The binder, a nanobody, covers a mostly helical surface of a histidine kinase from Flavobacteriaceae, where nonpolar side chains lie among polar and charged ones. The target sequence may represent just one domain of the protein.

Target: MTEQPNLSYIHQLSGGDKNFEEKLLIVLKHELPEEITQYRKNLKKKEFDAASSNIHKIKHKISILGLEKSYKVAEAYEDELREGNDDRAREFEEILRTMLAFIQQT

Starting binder: EVQLVESGGGLVQPGGSLTLSCAASGFIADDYDMAWYRQAPGKKRELVAFIFISGSKYYMDSVKGRFTISRDNAKNSVYLQMNSLRAEDTAVYYCAAPLPRGPGISWGQGTLVTVSS

This is the structural model for those sequences.
Amino acid sequence: MTEQPNLSYIHQLSGGDKNFEEKLLIVLKHELPEEITQYRKNLKKKEFDAASSNIHKIKHKISILGLEKSYKVAEAYEDELREGNDDRAREFEEILRTMLAFIQQT
Amino acid sequence: EVQLVESGGGLVQPGGSLTLSCAASGFIADDYDMAWYRQAPGKKRELVAFIFISGSKYYMDSVKGRFTISRDNAKNSVYLQMNSLRAEDTAVYYCAAPLPRGPGISWGQGTLVTVSS
């Protein structure tokens, strides 16, 4: 079964406080597209240390959206990029597209 | 090993102030979202303040304008400045790190804040 974004971790963080959940989602909708844009720019320029730093921020949003397997992929990719290895770039891009689609619909 | 150690709790009169500190070890706190929660006797633990890696901050409605969450990267610490304290702020306050080692919440031991005449 393919892993899908969800709100279960956000519910855990909020303890049922719907106002906080709404505010958290607003922050995600505002910050995630910009973080992804910076990652894509840095990867295209082959600025791998900067791209790795972008992934560091993005992976926390991956976890907030309940994507546990994708978090492990991001964690490995972050380290690999700092060593000059971008082999996971396509796999990571699919994770990003899934996240963006989810937050746009939410 | 990931550890969060809260300090700064105590007894204070209504209208008073306290600063809570959370010393992190085993990870770099500035690289993670951080939060303060509280739990009053007989009540569920509730989120008080949340600070994103980006520096964005959120507060529960009842503490807005009175509480401030902040970071000190040099000390690997997070703070909660509590002003204009009220009796209803009495609780055990917990520092939390939502994701230092993947999905989950890492908790400190808690520090008791009592607001009483």

At the start, the binder's framework and CDR2 cover target L13, F20, L24 and V27, CDR1 meets target H56 and H60, and CDR3 reaches target Y9, S63 and E68. Numbering runs sequentially along each chain and follows no antibody scheme. All structures and binding outcomes here are computer predictions, not measurements. Each design is built on and compared with the reference, the best binder so far.

## Design 1: position 56

The substitution is S to I at position 56 in CDR2, where serine hydrogen-bonds to target E31. The mutant is classed as affinity-enhancing in the prediction and becomes the reference.

Isoleucine only grazes target K23, V27 and E31, and binder D31 loses a backbone hydrogen bond to target H56. A larger, less polar side chain may suit the neighborhood of target V27, though such light contacts hardly explain the gain.

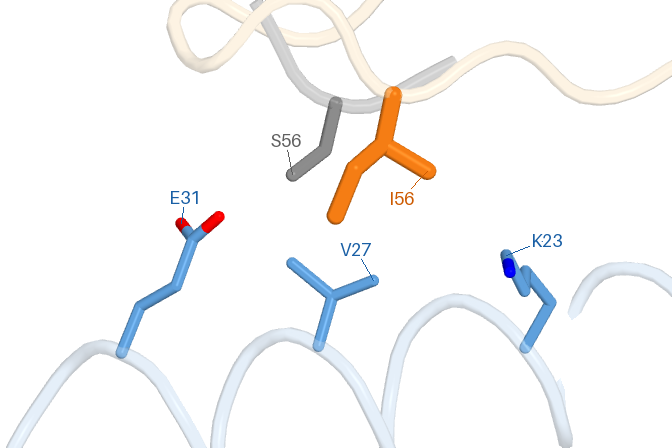
S to I at position 56 beside target K23, V27 and E31, with the old side chain gray, the new one orange and target residues blue. Throughout, dashed lines are the polar contacts of just the one model drawn; the text follows the consensus of the predictions, so the two can differ.

## Design 2: positions 31 and 50

D to S at position 31 in CDR1 comes with F to L at position 50 in CDR2. The aspartate skims target H56 and H60, while the phenylalanine rests on target F20. Together, the changes greatly decrease predicted affinity, and neither is kept.

The binder shifts on the target. Its S31 makes a backbone hydrogen bond to target H56, its L50 only brushes target L24, and its Y58 leaves target D17 and N19. Losing the aromatic pairing at position 50 is a plausible cause, but this design cannot separate the substitutions.

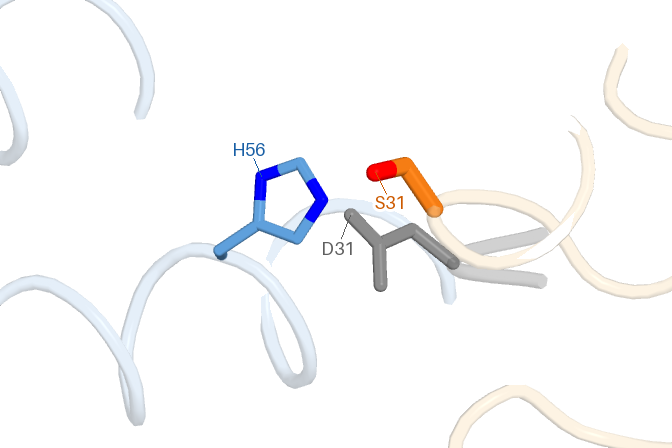
D to S at position 31, shown with target H56.

## Design 3: position 50

F to T at position 50 replaces the ring lying against target F20 with a small polar side chain. One would expect this variant to bind far more weakly than the reference, which stays in place.

The binder cannot be placed reliably on the target, so its new contacts are unknown. This lone substitution suggests that the phenylalanine helps seat the interface, covering nonpolar surface that threonine cannot.

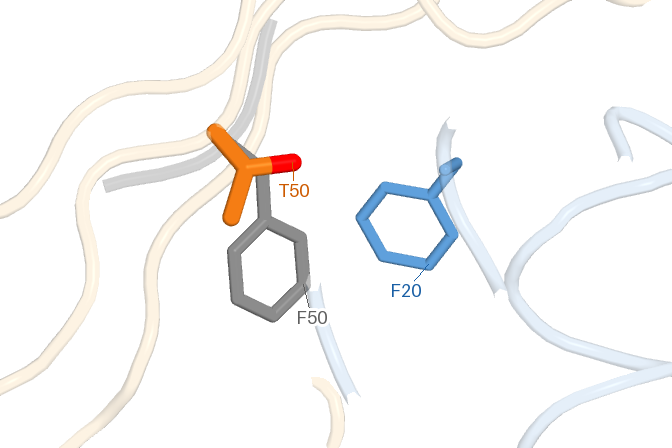
F to T at position 50, shown with target F20.

## Design 4: position 32

Y to G at position 32 removes a CDR1 ring that leans on target H60. The call on predicted binding is worse, so the substitution is dropped.

Glycine scarcely reaches target H60. Binder D30, P98 and R101 gain contacts, but binder L99 no longer packs against target Y9, H60 and S63. Glycine's flexibility may unsettle CDR1 and the neighboring CDR3.

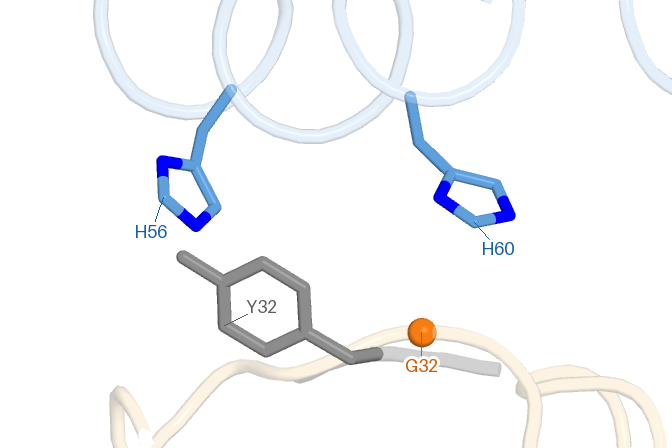
Y to G at position 32, near target H56 and H60.

## Design 5: positions 32 and 103

Y to N at position 32 is paired with P to F at position 103 in CDR3. The tyrosine touches target H60, and the proline touches target S63, E68 and Y71. The pair is predicted to make the nanobody bind better, and both enter the reference.

Asparagine makes little contact with target H60, but phenylalanine spreads across target Y9, S63, G66, L67 and E68. Binder L99 trades its packing for a backbone hydrogen bond to target Y9, while binder P100 engages target H60 and S63. The broad ring and resettled CDR3 may explain the gain, although neither substitution is tested alone.

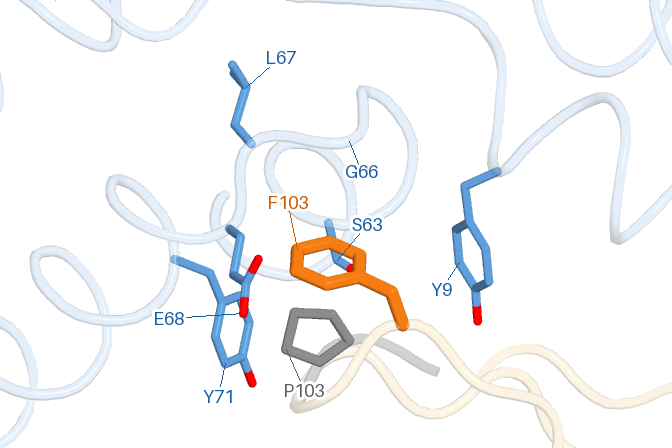
P to F at position 103, among target Y9, S63, G66, L67, E68 and Y71.

## Design 6: position 33

D to N at position 33 alters a CDR1 residue in faint contact with target I64. Within the binder, this change increases predicted affinity and is carried forward.

Asparagine touches target I64 just as lightly, while binder N32 now settles against target H60. Removing a charge beside a nonpolar residue may lower the cost of shedding water, with almost no change in shape.

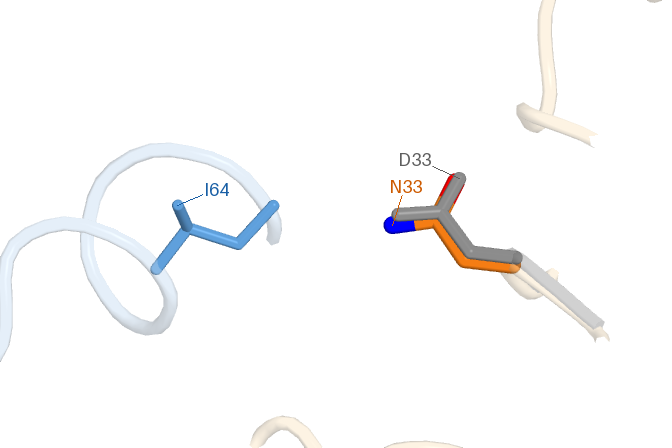
D to N at position 33, next to target I64.

## Design 7: positions 53 and 56

This design makes I to M at position 53 and I to M at position 56, where the CDR2 isoleucines contact target H60 and V27, respectively. One would expect it to bind about as tightly as the reference, and it is not adopted.

Binder M53 reaches target K57 as well as H60, while binder M56 only skims target K23, V27 and E31. A gain and a loss may cancel, or both may be negligible.

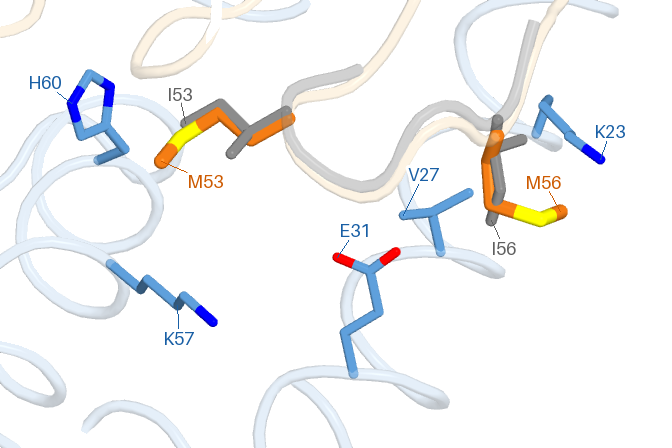
I to M at positions 53 and 56, with target K23, V27, E31, K57 and H60.

## Design 8: positions 56 and 58

I to L at position 56 accompanies Y to D at position 58, also in CDR2. The isoleucine sits on target V27; the tyrosine lies along target D17, N19, F20 and K23, hydrogen-bonding to D17 and the F20 backbone. The computed call is no real difference in binding, so the reference stands.

Leucine contacts target V27 and E31, and aspartate keeps only target F20 and K23. Added packing by binder Y37, L47 and F50 may offset the lost hydrogen bonds.

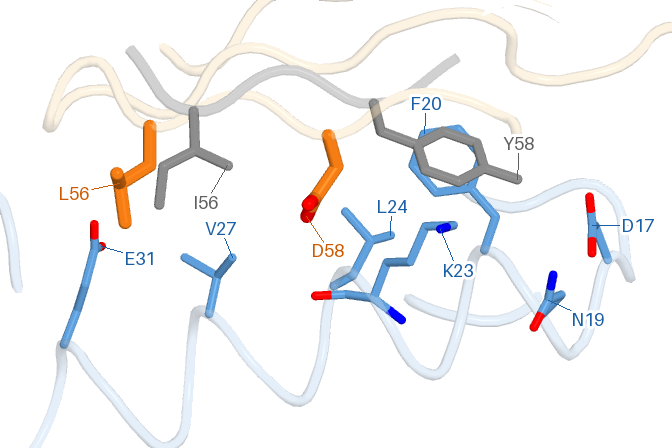
I to L at position 56 and Y to D at position 58, with target D17, N19, F20, K23, V27 and E31.

## Design 9: position 101

R to E at position 101 reverses the charge of a CDR3 residue that rests on target Y71 and forms a salt bridge with target E75. As modelled, it makes the nanobody bind much as before and is not retained.

Glutamate still contacts target Y71 but sits near the like charge of target E75. Water may screen these charges enough that their pairing matters little.

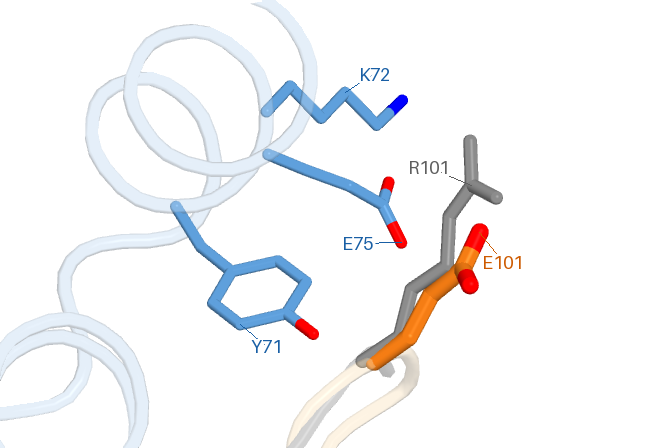
R to E at position 101, near target Y71, K72 and E75.

## Design 10: positions 99 and 102

CDR3 receives L to M at position 99 and G to T at position 102. The leucine's backbone hydrogen-bonds to target Y9, while the glycine has no lasting target contact. This mutant's predicted classification is affinity-enhancing, and it becomes the reference.

Methionine keeps the backbone bond, and threonine likewise finds no stable partner. Binder F103 gains a backbone hydrogen bond to target Q12 and contact with target Y71, but leaves target Y9; binder N32 loses its packing against target H60. The benefit may arise indirectly through loop shape and cannot be assigned to either substitution.

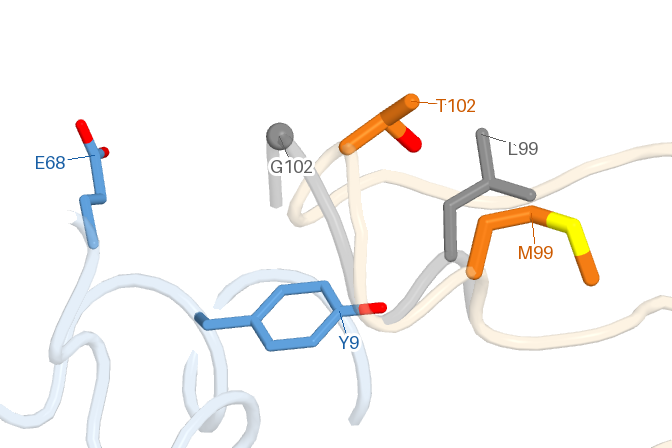
L to M at position 99 and G to T at position 102, with target Y9 and E68.

## Design 11: position 101

R to Q at position 101 neutralizes the residue that contacts target Y71 and pairs with target E75. The change leaves the binder's predicted affinity essentially unaltered, and arginine stays.

Glutamine keeps the contact with target Y71 without a salt bridge, again suggesting that charge contributes little here.

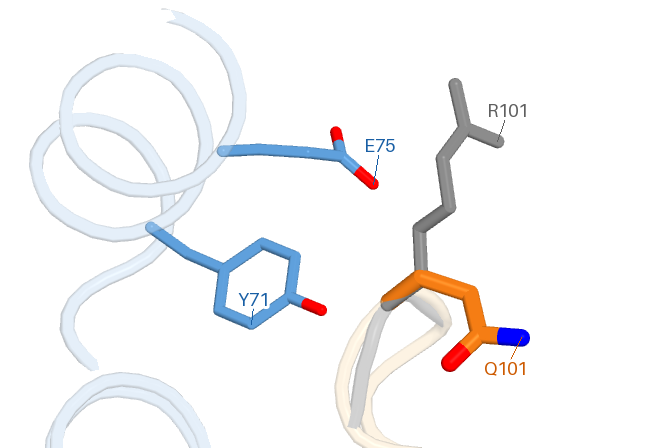
R to Q at position 101, beside target Y71 and E75.

## Design 12: position 103

F to M at position 103 replaces a residue that covers target S63, G66, L67, E68 and Y71 and bonds through its backbone to target Q12. One would expect the variant to bind about as tightly as the reference, which is retained.

Methionine loses target Q12 and Y71, gains target Y9 and keeps the rest. A large nonpolar side chain seems sufficient, even without a ring.

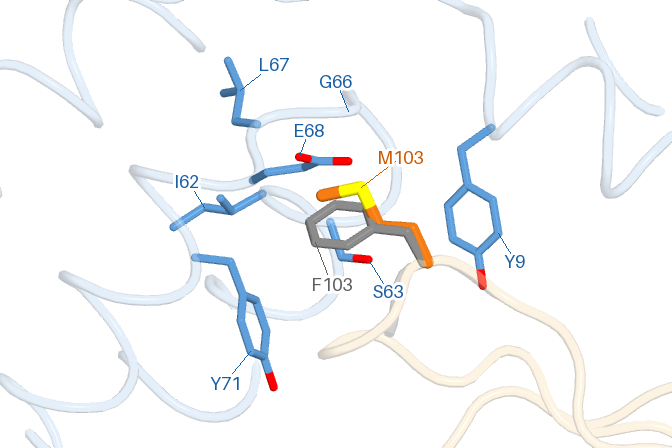
F to M at position 103, among target Y9, S63, G66, L67, E68 and Y71.

## Design 13: position 56

I to Y at position 56 puts an aromatic residue where isoleucine meets target V27. The call for predicted affinity is about the same, so isoleucine remains.

Tyrosine contacts target K23 and V27, and CDR1 gains contacts with target H56 and H60, while binder Y58 loses packing against target D17. Position 56 apparently accommodates several bulky shapes, and additional contacts need not improve predicted binding.

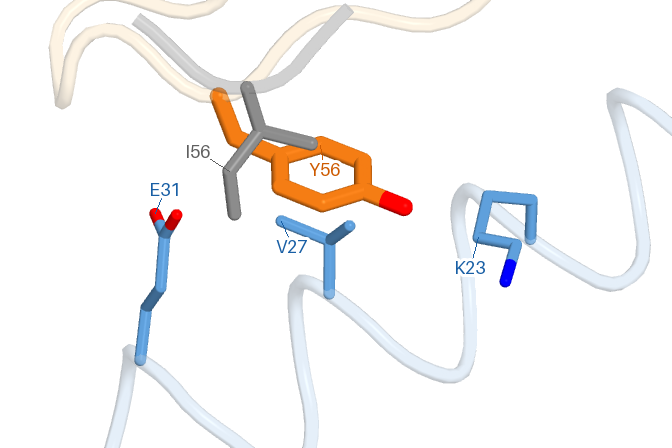
I to Y at position 56, beside target K23, V27 and E31.

## Design 14: positions 50 and 100

F to L at position 50 is combined with P to I at position 100 in CDR3. The phenylalanine lies against target F20; the proline contacts target H60 and Y71, with a backbone hydrogen bond to target S63. The pair is predicted to make the nanobody bind worse and is discarded.

Leucine still touches target F20, and isoleucine adds target K59 to proline's contacts. However, binder F103 loses its bond to target Q12, and binder Y58 its packing against target D17. The missing ring fits the earlier results at position 50, though losing proline's rigidity could also contribute.

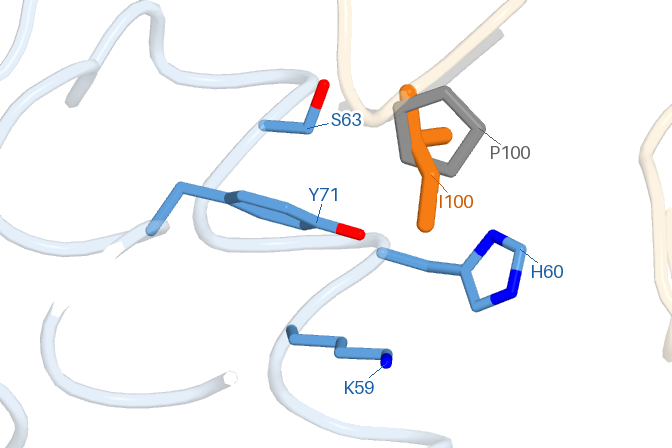
P to I at position 100, with target K59, H60, S63 and Y71.

## Design 15: positions 56 and 100

I to M at position 56 comes with P to W at position 100. The isoleucine contacts target V27, and the proline contacts target H60, S63 and Y71. The prediction classes this mutant as strongly affinity-reducing, and the reference is unchanged.

Methionine touches target K23 and V27. Tryptophan adds target Y9 and I64 and hydrogen-bonds to target H60, but binder D31 and I53 lose their hold on that histidine, and binder S54 loses its bond to target E31. Since methionine at position 56 is tolerated in design 7, the likelier cause is tryptophan's bulk displacing the other loops.

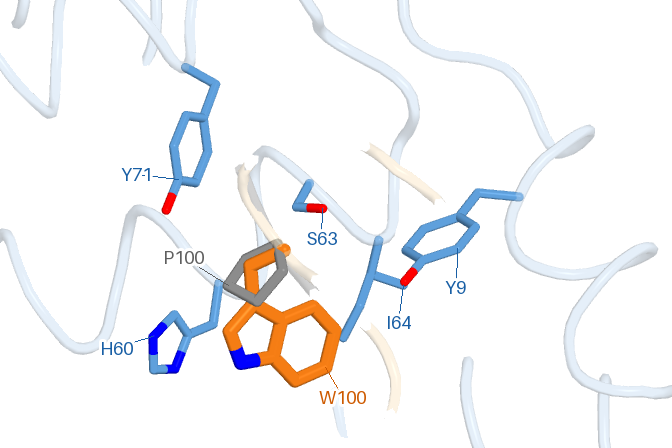
P to W at position 100, among target Y9, H60, S63, I64 and Y71.

## Design 16: positions 99 and 101

M to I at position 99 joins R to E at position 101. The methionine's backbone bonds to target Y9, and the arginine engages target Y71 and E75. These changes do not appreciably alter predicted affinity, and neither is kept.

The backbone bond and the contact with target Y71 persist, the salt bridge disappears, and binder I105 gains contact with target Q12. Position 99 may tolerate the exchange because it meets the target through its backbone.

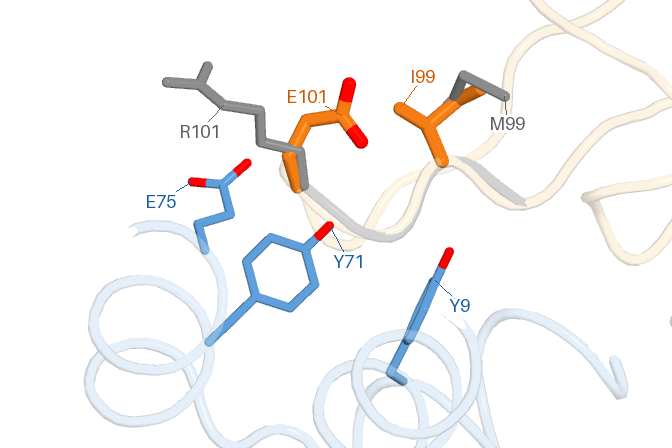
M to I at position 99 and R to E at position 101, with target Y9, Y71 and E75.

## What the predictions favor

Design 10 is the best overall, with far better predicted binding than the start. It carries Y to N at position 32, D to N at position 33, S to I at position 56, L to M at position 99, G to T at position 102 and P to F at position 103.

Final binder: EVQLVESGGGLVQPGGSLTLSCAASGFIADDNNMAWYRQAPGKKRELVAFIFISGIKYYMDSVKGRFTISRDNAKNSVYLQMNSLRAEDTAVYYCAAPMPRTFGISWGQGTLVTVSS

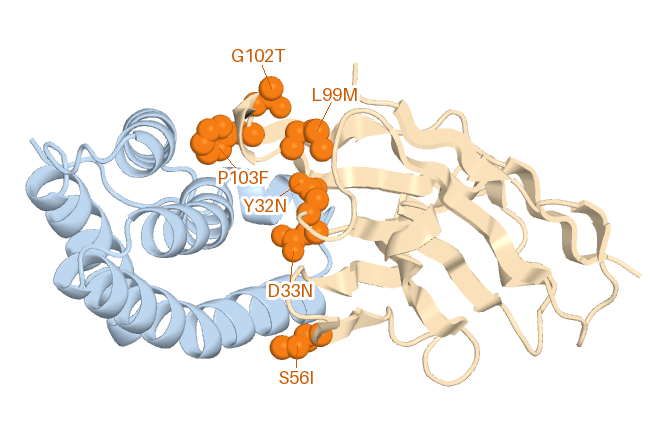
The final complex, with the target pale blue, the binder pale orange and side chains that differ from the start as orange spheres.

The predictions favor nonpolar cover for target F20, L24 and V27, supplied by binder L47, F50, F52 and I56. The evidence is strongest for phenylalanine at position 50, while position 56 accepts various side chains bulkier than serine. Binder Y37, P98 and I105 hold target L13, though their individual importance is untested.

In CDR3, the favored arrangement has compact proline at position 100 against target H60 and S63, a large nonpolar residue at position 103, and the binder's M99 and T102 together, with isoleucine also tolerated at 99. In CDR1, neutral asparagine is preferred to aspartate at position 33. Charge at position 101 matters little. The changes to avoid are a smaller, nonaromatic residue at position 50, glycine at position 32 and, probably, added bulk at position 100.